# Shaping a nanobody against a Gemmata leucine-rich repeat protein

Target, two leucine-rich repeats from Gemmata sp. SH-PL17: MCGIYAWWTEPLFASPFLSRLESIDLEGLELNAHDVELLAAHPDLSRLRELVLADNDIRTEGAIALANMPQLRGLESLDVRGNRITDRGARALAQSEYLGQLKELYITKNSIRDRNWAVLESRFGDALH

Starting nanobody: EVQLVESGGGQVETGGSLRLSCQASGSTFSDMIFAWFRQRPGKEREFVATIDESGGSTTYGSSVKGRFTISRDNAKSTVYLQMNSLKPEDTAVYYCYALSVKGSSWGQGTQVTVSS

In silico complex, binder last:
């Protein structure tokens, strides 16, 4: 669902400067799934090790977009607490072929039922928070 | 590490103007992307304006578009927010935000109060 409308984050997430960042903290900025899609369109986030998206509104579609980002192969810490992510989003993150380097995944304060929390635990083990 | 210091806040009457400044240090200024956010009483922090590293691309929140202008001065390592036609609903703590090679940084905020 690429946005038909201009989003306020577009110049921020389109900047080639993002390819130089190891850490991006976007906590509490009212970001939605479209903002994650803009970030996912960036050609190079290979240096990124930490991404904080806590307390936004990325929802299940945002979690799916994160799960499908090859740019996150080197990511070591992902914080998506408080984003209204549901079971489908949790499964997408757990099944992602790109999130294999995570040492920390923060995903509390979402809408994930016990069965799918167990799926996250199976994939991420001690990295899950 | 990057440090951001906001200044220029204060009290002003409806219809007045203020200019906020955000001085950055601790990394190369021309490699930084900046934004302004604000937190109105009892509300969550909200986007106000952003400016890319060249100054060529700017974006504004819908409630401030046409009244506020973000700019940068690389020689002074400073980002500005010119706020015109101020309204009581613009009353907030205004925060400078930067992305740099050292990560993201927030300033401590400067209070703007618009009286009727």
């Amino acid at each position: 669902m690429c946005g038909i409308y201009a989003w306020w984050t577009e110049p921020l997430f389109a900047s080639p400067f993002l390819s130089r960042l190891e850490s991006i903290d976007l906590e509490g900025l009212e970001l939605n799934a479209h903002d994650v899609e803009l970030l996912a369109a960036h050609p190079d986030l290979s240096r990124l090790r930490e991404l904080v998206l806590a307390d936004n509104d990325i929802r299940t579609e945002g979690a799916i977009a994160l799960a499908n980002m090859p740019q996150l192969r080197g990511l070591e810490s992902l914080d998506v607490r408080g984003n209204r992510i549901t079971d489908r989003g949790a499964r997408a993150l757990a099944q992602s072929e790109y999130l294999g380097q995570l040492k920390e995944l923060y995903i509390t304060k979402n809408s994930i039922r016990d069965r799918n929390w167990a799926v996250l635990e199976s994939r991420f083990g001690d990295a899950l928070h | 590490e990057v440090q951001l210091v906001e200044s220029g806040g204060g009290q002003v009457e409806t219809g007045g103007s203020l200019r906020l400044s955000c001085q950055a240090s601790g990394s190369t200024f021309s490699d930084m992307i900046f934004a302004w956010f604000r937190q109105r009483p009892g509300k969550e922090r909200e986007f106000v304006a952003t400016i890319d590293e060249s100054g060529g691309s700017t974006t504004y929140g819908s409630s401030v578009k046409g009244r506020f202008t973000i700019s940068r001065d690389n020689a002074k390592s400073t980002v500005y927010l010119q706020m015109n036609s101020l309204k009581p609903e613009d009353t907030a703590v205004y925060y400078c935000y930067a992305l740099s090679v050292k990560g993201s940084s927030w300033g401590q905020g400067t209070q703007v109060t618009v009286s009727s």

The target site combines a hydrophobic patch (Trp8, Leu12, Phe17, Leu29) with a short strand, Ser23 to Asp25, flanked by charged residues. The binder meets it with all three CDR loops and part of its framework.

All structures and binding outcomes here come from computational prediction, not from experiment. Numbering is sequential along each chain and follows no antibody scheme. Each step makes replacements in the reference, the best binder so far.

## CDR3 and the charges beside the strand

Problem: Is p.Ser57Thr + p.Ser100Ala + p.Val101Pro a predicted binding upgrade over the start? Ser57 grazes target Pro11, Ser100 grazes target Phe17 and Leu21, and Val101 rests against target Phe17 and Arg20.

Solution: Yes, it is a predicted upgrade and becomes the reference. Thr57 and Ala100 make little contact, while Pro101 leans on target Arg20 and forms a backbone hydrogen bond with target Glu22. Binder Lys102 gains a salt bridge to that glutamate, though binder Glu53 loses its bond to target Ser15. Proline may stiffen CDR3 in a useful shape, but its contribution is not isolated.

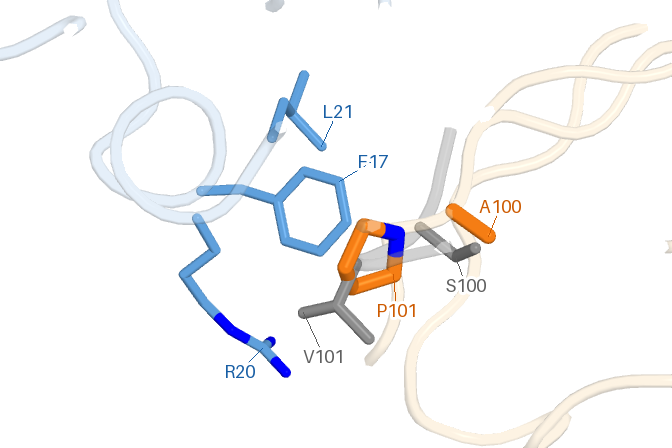
p.Val101Pro and p.Ser100Ala near target Phe17, Arg20 and Leu21, with old side chains gray, new ones orange and target residues blue. These views use one predicted model apiece and draw its polar contacts as dashes; only those that persist from model to model count as bonds in the text.

Problem: Is p.Asp31Tyr + p.Ile33Met + p.Pro101Tyr modelled as a weaker or stronger partner? Asp31 pairs with target Arg20, Ile33 touches target Leu12 and Phe17, and Pro101 holds target Arg20 and Glu22.

Solution: Weaker, the prediction suggests, so the reference stays. Met33 adds contact with target Ser15 and Tyr101 with target Leu21, but Tyr31 only brushes the surface. The extra packing may not repay the lost salt bridge and loop rigidity.

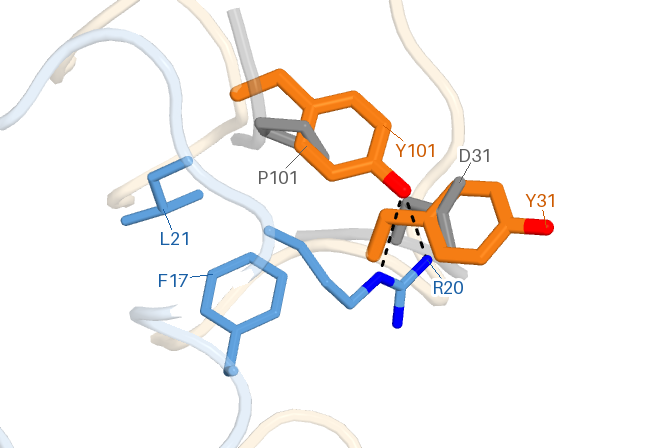
p.Pro101Tyr and p.Asp31Tyr near target Phe17, Arg20 and Leu21.

Problem: Is p.Asp31Ser + p.Lys102Met + p.Gly103Ala expected to enhance or reduce affinity? Asp31 and Lys102 form salt bridges with target Arg20 and Glu22, and Gly103 skims target Ser23.

Solution: It is expected to reduce affinity greatly. No reliable bound arrangement emerges, perhaps because both charge pairs disappear together.

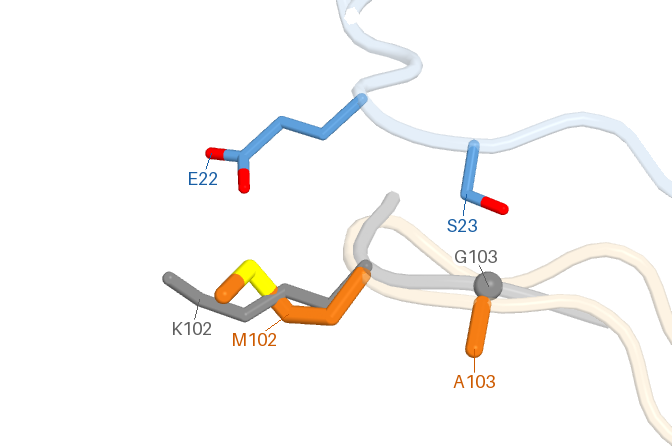
p.Lys102Met and p.Gly103Ala overlaid on the reference pose, beside target Glu22 and Ser23.

## CDR3 along the strand

Problem: Is p.Asp31Gly + p.Leu99Ile + p.Ser104Leu a predicted upgrade? Asp31 pairs with target Arg20, Leu99 touches target Leu12, and Ser104 hydrogen-bonds to the backbone of target Asp25.

Solution: No, it is a large predicted downgrade, and the binder's placement is uncertain. Glycine cannot form the salt bridge and leucine has no hydrogen-bonding side chain, so lost polar anchors are a plausible cause.

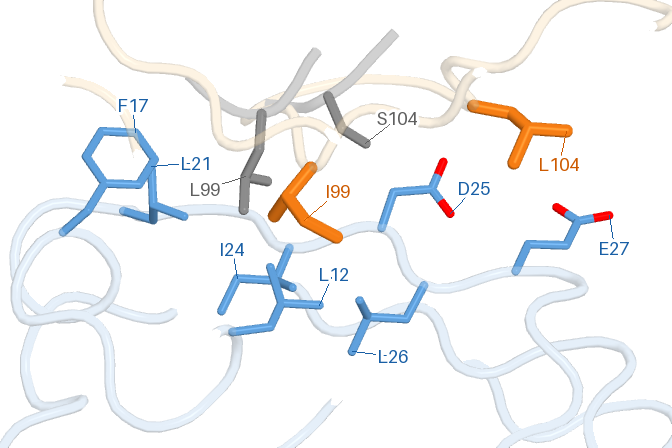
p.Leu99Ile and p.Ser104Leu near target Leu12, Phe17, Ile24 and Asp25.

Problem: Does p.Ala100Ser + p.Ser104Asn make a weaker or stronger predicted partner? Ala100 lightly touches target Leu21 and Ser23, while Ser104 bonds to the backbone of target Asp25.

Solution: Weaker, as modelled. Asn104 keeps that bond and adds packing, Ser100 stays peripheral, and binder Arg45 reaches the backbone of target Gly28. However, binder Pro101 and Lys102 lose their bonds to target Glu22, which may outweigh the gains.

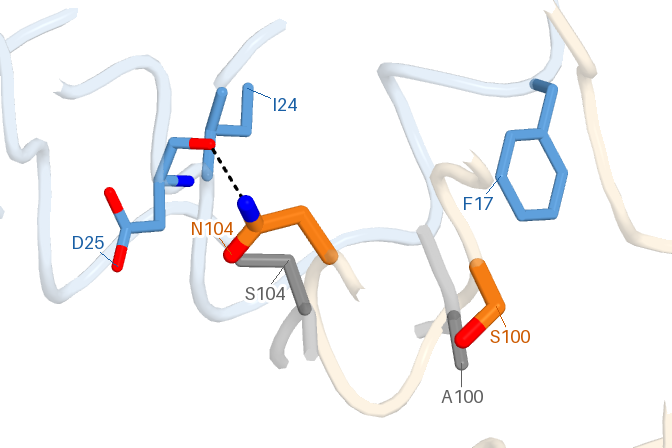
p.Ser104Asn and p.Ala100Ser near target Phe17, Ile24 and Asp25.

Problem: Is p.Tyr97Asp + p.Gly103Arg + p.Ser104Val expected to raise or lower affinity? Tyr97 and Ser104 both bond to the backbone of target Asp25, and Gly103 grazes target Ser23.

Solution: It is expected to lower affinity sharply, with no dependable complex to inspect. Asp97 might repel target Asp25, and arginine might crowd the strand.

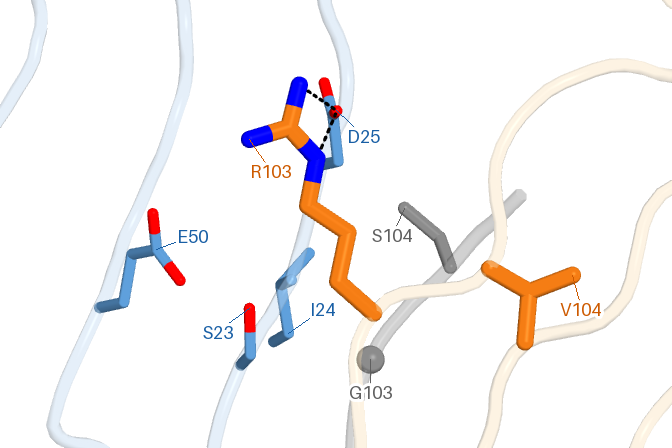
p.Gly103Arg and p.Ser104Val near target Ser23, Ile24, Asp25 and Glu50.

Problem: Is p.Tyr97Ile + p.Leu99Phe + p.Ser104Asn a computed upgrade for binding? Tyr97 and Ser104 hold the backbone of target Asp25, and Leu99 sits against target Leu12.

Solution: Yes, it is a computed upgrade and the new reference. Phe99 spans target Trp8, Leu12, Phe17, Ile24 and Leu26. Ile97 has no lasting contact, Asn104 bonds to and rests against target Asp25, and binder Arg45 bonds to the backbone of target Glu27. The aromatic ring probably fills hydrophobic space that leucine leaves open, although the three replacements share the credit.

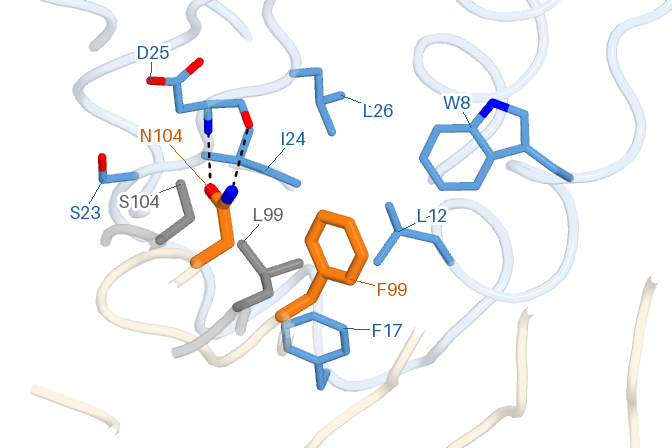
p.Leu99Phe and p.Ser104Asn near target Trp8, Leu12, Phe17 and Ser23 to Leu26.

Problem: Is p.Pro101Leu + p.Lys102Arg + p.Asn104Ser a weaker or stronger modelled partner? Pro101 contacts target Phe17, Arg20 and Glu22, Lys102 pairs with target Glu22, and Asn104 holds target Asp25.

Solution: Much weaker, by prediction. The hydrogen bonds and salt bridge survive, though Leu101 misses target Phe17 and binder Glu44 approaches the like-charged target Glu30. These small shifts do not explain so large a drop.

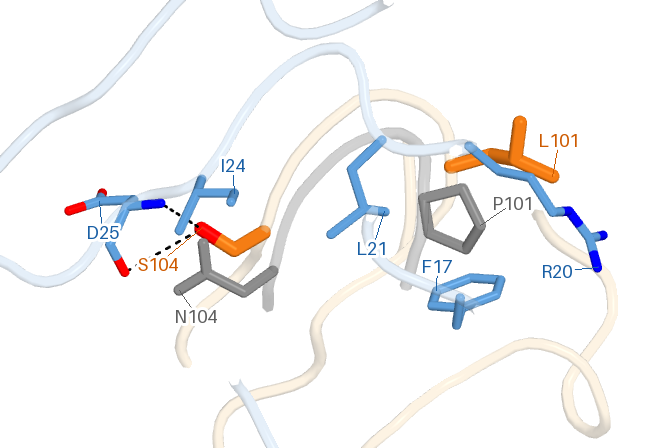
p.Pro101Leu and p.Asn104Ser near target Phe17, Arg20 and Asp25.

## The hydrophobic patch and its rim

Problem: Is p.Thr57Ile + p.Phe99Trp + p.Lys102His expected to be affinity-enhancing or affinity-reducing? Thr57 touches target Pro11, Phe99 fills the hydrophobic patch, and Lys102 pairs with target Glu22.

Solution: It is expected to be strongly reducing, and no convincing binding position appears. Mostly neutral histidine probably forfeits the salt bridge, and tryptophan may fit less well.

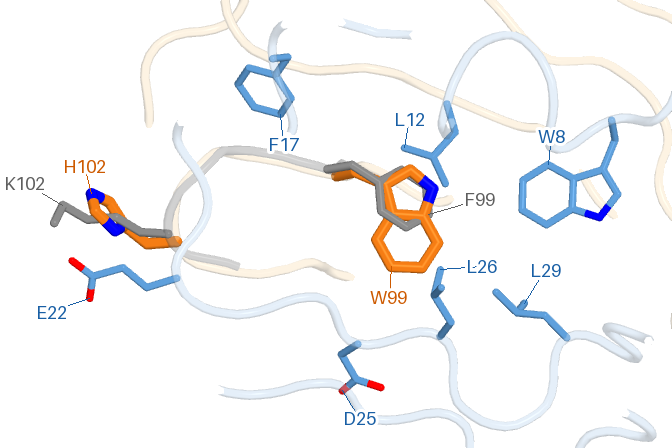
p.Phe99Trp and p.Lys102His near target Trp8, Leu12, Phe17 and Glu22.

Problem: Is p.Ile33Phe + p.Ala100Gln a predicted upgrade over the reference? Ile33 lies against target Leu12 and Phe17, while Ala100 skims target Phe17, Leu21 and Ser23.

Solution: Yes, this predicted upgrade becomes the reference. Phe33 covers target Pro11 and Leu12, while Gln100 makes only glancing contact. Binder Phe47 gains a backbone hydrogen bond to target Glu30 and binder Ile97 meets target Leu29, although the salt bridge to target Arg20 is lost. The larger ring may seat the binder better, but Gln100 could also contribute.

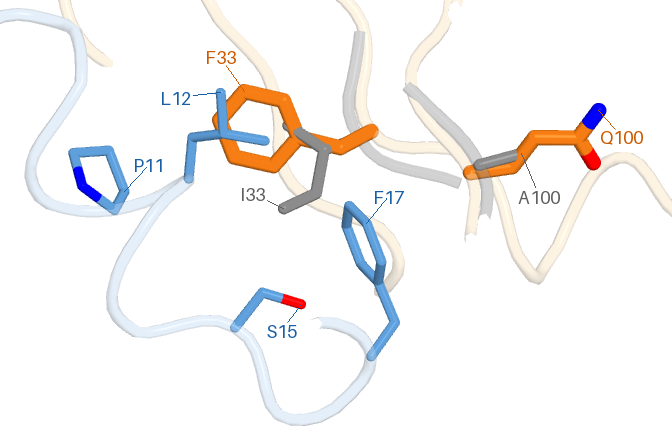
p.Ile33Phe and p.Ala100Gln near target Pro11, Leu12, Ser15 and Phe17.

Problem: Is p.Phe33Tyr + p.Phe99Trp predicted to be a weaker or stronger partner? Phe33 covers target Pro11 and Leu12, and Phe99 touches target Trp8, Leu12, Ile24 and Leu26.

Solution: Weaker, it appears from the model. Both new rings reach target Phe17, but Tyr33 leaves target Pro11. Binder Glu53 trades target Ser15 for a salt bridge with target Arg20, and the newly gained contacts of binder Phe47 and Ile97 disappear. Bulkier rings may shift the whole interface.

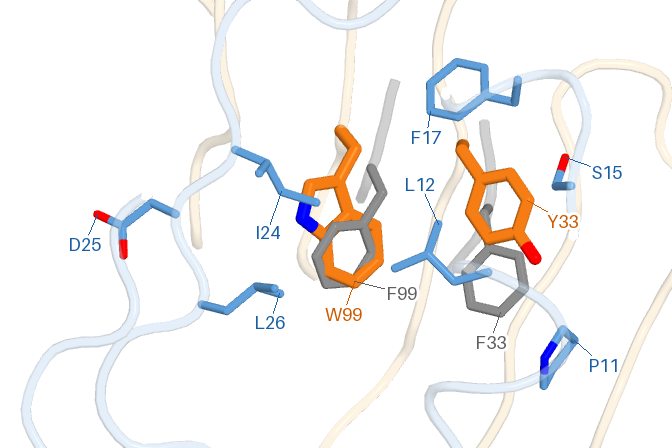
p.Phe99Trp and p.Phe33Tyr near target Pro11, Leu12, Phe17 and Ile24.

Problem: Is p.Thr59Val + p.Ile97Leu + p.Gly103Phe expected to enhance or reduce affinity? Thr59 touches target Pro11, Ile97 touches target Leu29, and Gly103 pairs backbones with target Ser23.

Solution: A large reduction is expected. Val59 contacts target Trp8 and Pro11, Leu97 has no stable partner, and Phe103 swaps the backbone bond for packing. Despite new polar contacts elsewhere, binder Phe99 loses target Trp8 and the framework loses its bonds to target Glu27 and Glu30, suggesting a poorer seating.

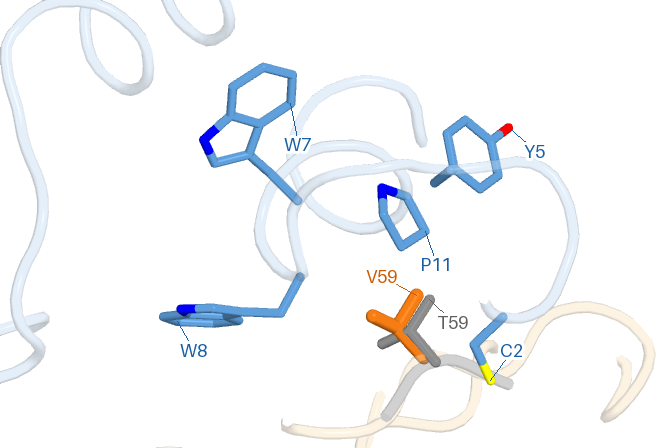
p.Thr59Val near target Trp7, Trp8 and Pro11.

## CDR1, CDR2 and the helical face

Problem: Is p.Phe33Tyr + p.Glu53Leu + p.Phe99Ser a modelled upgrade? Phe33 covers target Pro11 and Leu12, Glu53 bonds to target Ser15 and touches target Phe17, and Phe99 occupies the hydrophobic patch.

Solution: No, it is a steep modelled downgrade, without a trustworthy bound structure. Small, polar Ser99 probably leaves the patch unfilled, and Leu53 cannot supply the side-chain hydrogen bond.

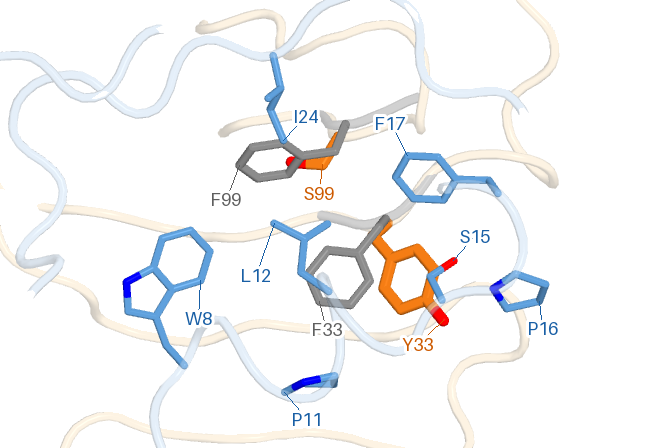
p.Phe99Ser and p.Phe33Tyr overlaid on the reference pose, near target Trp8, Pro11, Leu12 and Phe17.

Problem: Does p.Phe33Ile + p.Glu53Phe + p.Ile97Val give a weaker or stronger computed partner? Phe33 meets target Pro11 and Leu12, Glu53 meets target Ser15 and Phe17, and Ile97 meets target Leu29.

Solution: Far weaker, as computed. Ile33 returns to target Leu12 and Phe17, Phe53 rests on target Pro16, and Val97 makes no persistent contact. Giving up target Pro11, Ser15 and Leu29 together likely loosens the rim of the interface.

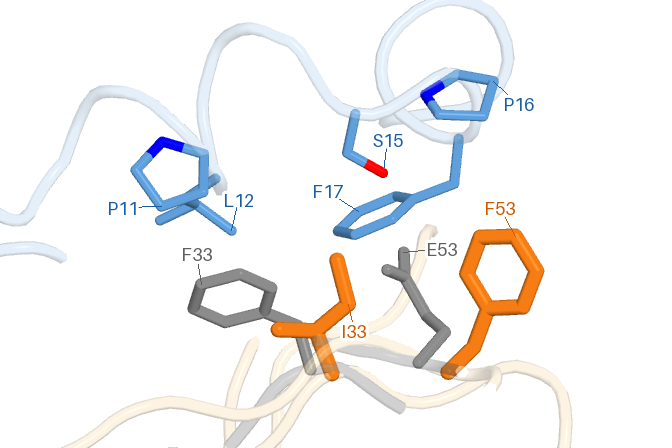
p.Phe33Ile and p.Glu53Phe near target Pro11, Leu12 and Ser15 to Phe17.

Problem: Is p.Phe33Tyr + p.Glu53Leu + p.Phe99Met expected to raise or lower affinity? Phe33 covers target Pro11 and Leu12, Glu53 holds target Ser15 and Phe17, and Phe99 spans the patch.

Solution: It is expected to lower affinity greatly. Tyr33 bonds to the backbone of target Leu12, and Leu53 touches only target Phe17. Met99 keeps target Leu12 but loses target Trp8, Ile24 and Leu26, suggesting that a flexible chain substitutes poorly for the ring.

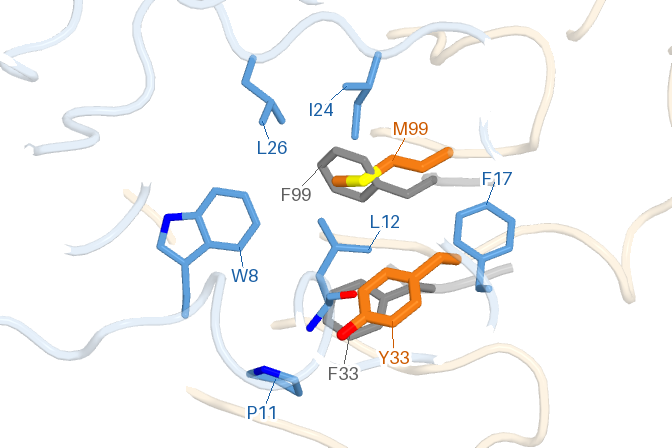
p.Phe99Met and p.Phe33Tyr near target Trp8, Leu12, Ile24 and Leu26.

Problem: Is p.Phe33Leu + p.Phe99Trp + p.Pro101Ser a predicted upgrade over the reference? Phe33 lies against target Pro11 and Leu12, Phe99 fills the patch, and Pro101 rests on target Phe17 and Arg20 while pairing backbones with target Glu22.

Solution: No, it is a large predicted downgrade, and the complex is too uncertain to show new contacts. Leucine may cover less of the target helix, tryptophan may crowd the patch, and serine may loosen CDR3, but their effects cannot be separated.

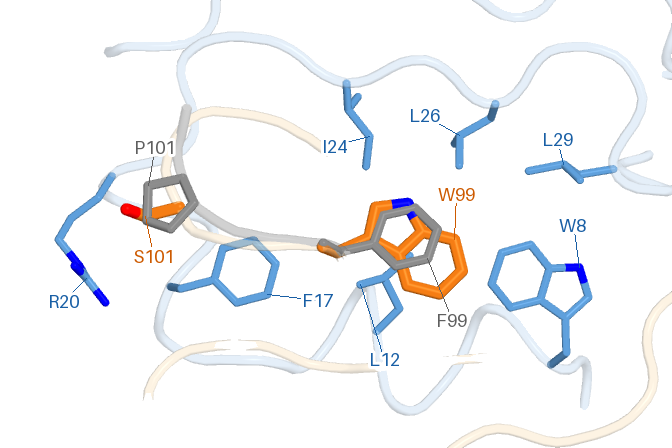
p.Phe99Trp and p.Pro101Ser overlaid on the reference pose, near target Trp8, Leu12, Phe17 and Arg20.

## The whole interface

The best design carries p.Ile33Phe + p.Ser57Thr + p.Tyr97Ile + p.Leu99Phe + p.Ser100Gln + p.Val101Pro + p.Ser104Asn. It is predicted to bind far better than the start, with a confidently modelled interface.

Its sequence: EVQLVESGGGQVETGGSLRLSCQASGSTFSDMFFAWFRQRPGKEREFVATIDESGGTTTYGSSVKGRFTISRDNAKSTVYLQMNSLKPEDTAVYYCIAFQPKGNSWGQGTQVTVSS

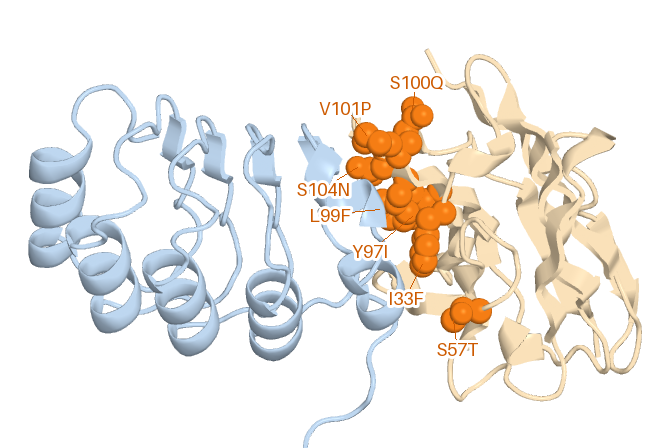
The whole complex, with the target pale blue, the binder pale orange and side chains that differ from the start as orange spheres.

The predictions favor a closely fitted hydrophobic center. Binder Phe99 spans target Trp8, Leu12, Ile24 and Leu26, and binder Phe33 covers target Pro11 and Leu12. Around them, binder Phe37, Phe47, Ile97 and Trp106 together cover target Trp8 and Leu29.

They also favor a CDR3 that follows the target strand: rigid Pro101 and positive Lys102 at target Glu22, small Gly103 at target Ser23, and polar Asn104 at target Asp25. At the rim, binder Glu53 and Arg45 supply hydrogen bonds.

Designs fare worse in prediction when they put tryptophan, methionine or serine at binder position 99, tyrosine at 33, hydrophobic residues at 53 or 104, or anything larger than glycine at 103, or when they replace Pro101 or Lys102. Since every step combines replacements, these are patterns to avoid rather than isolated effects.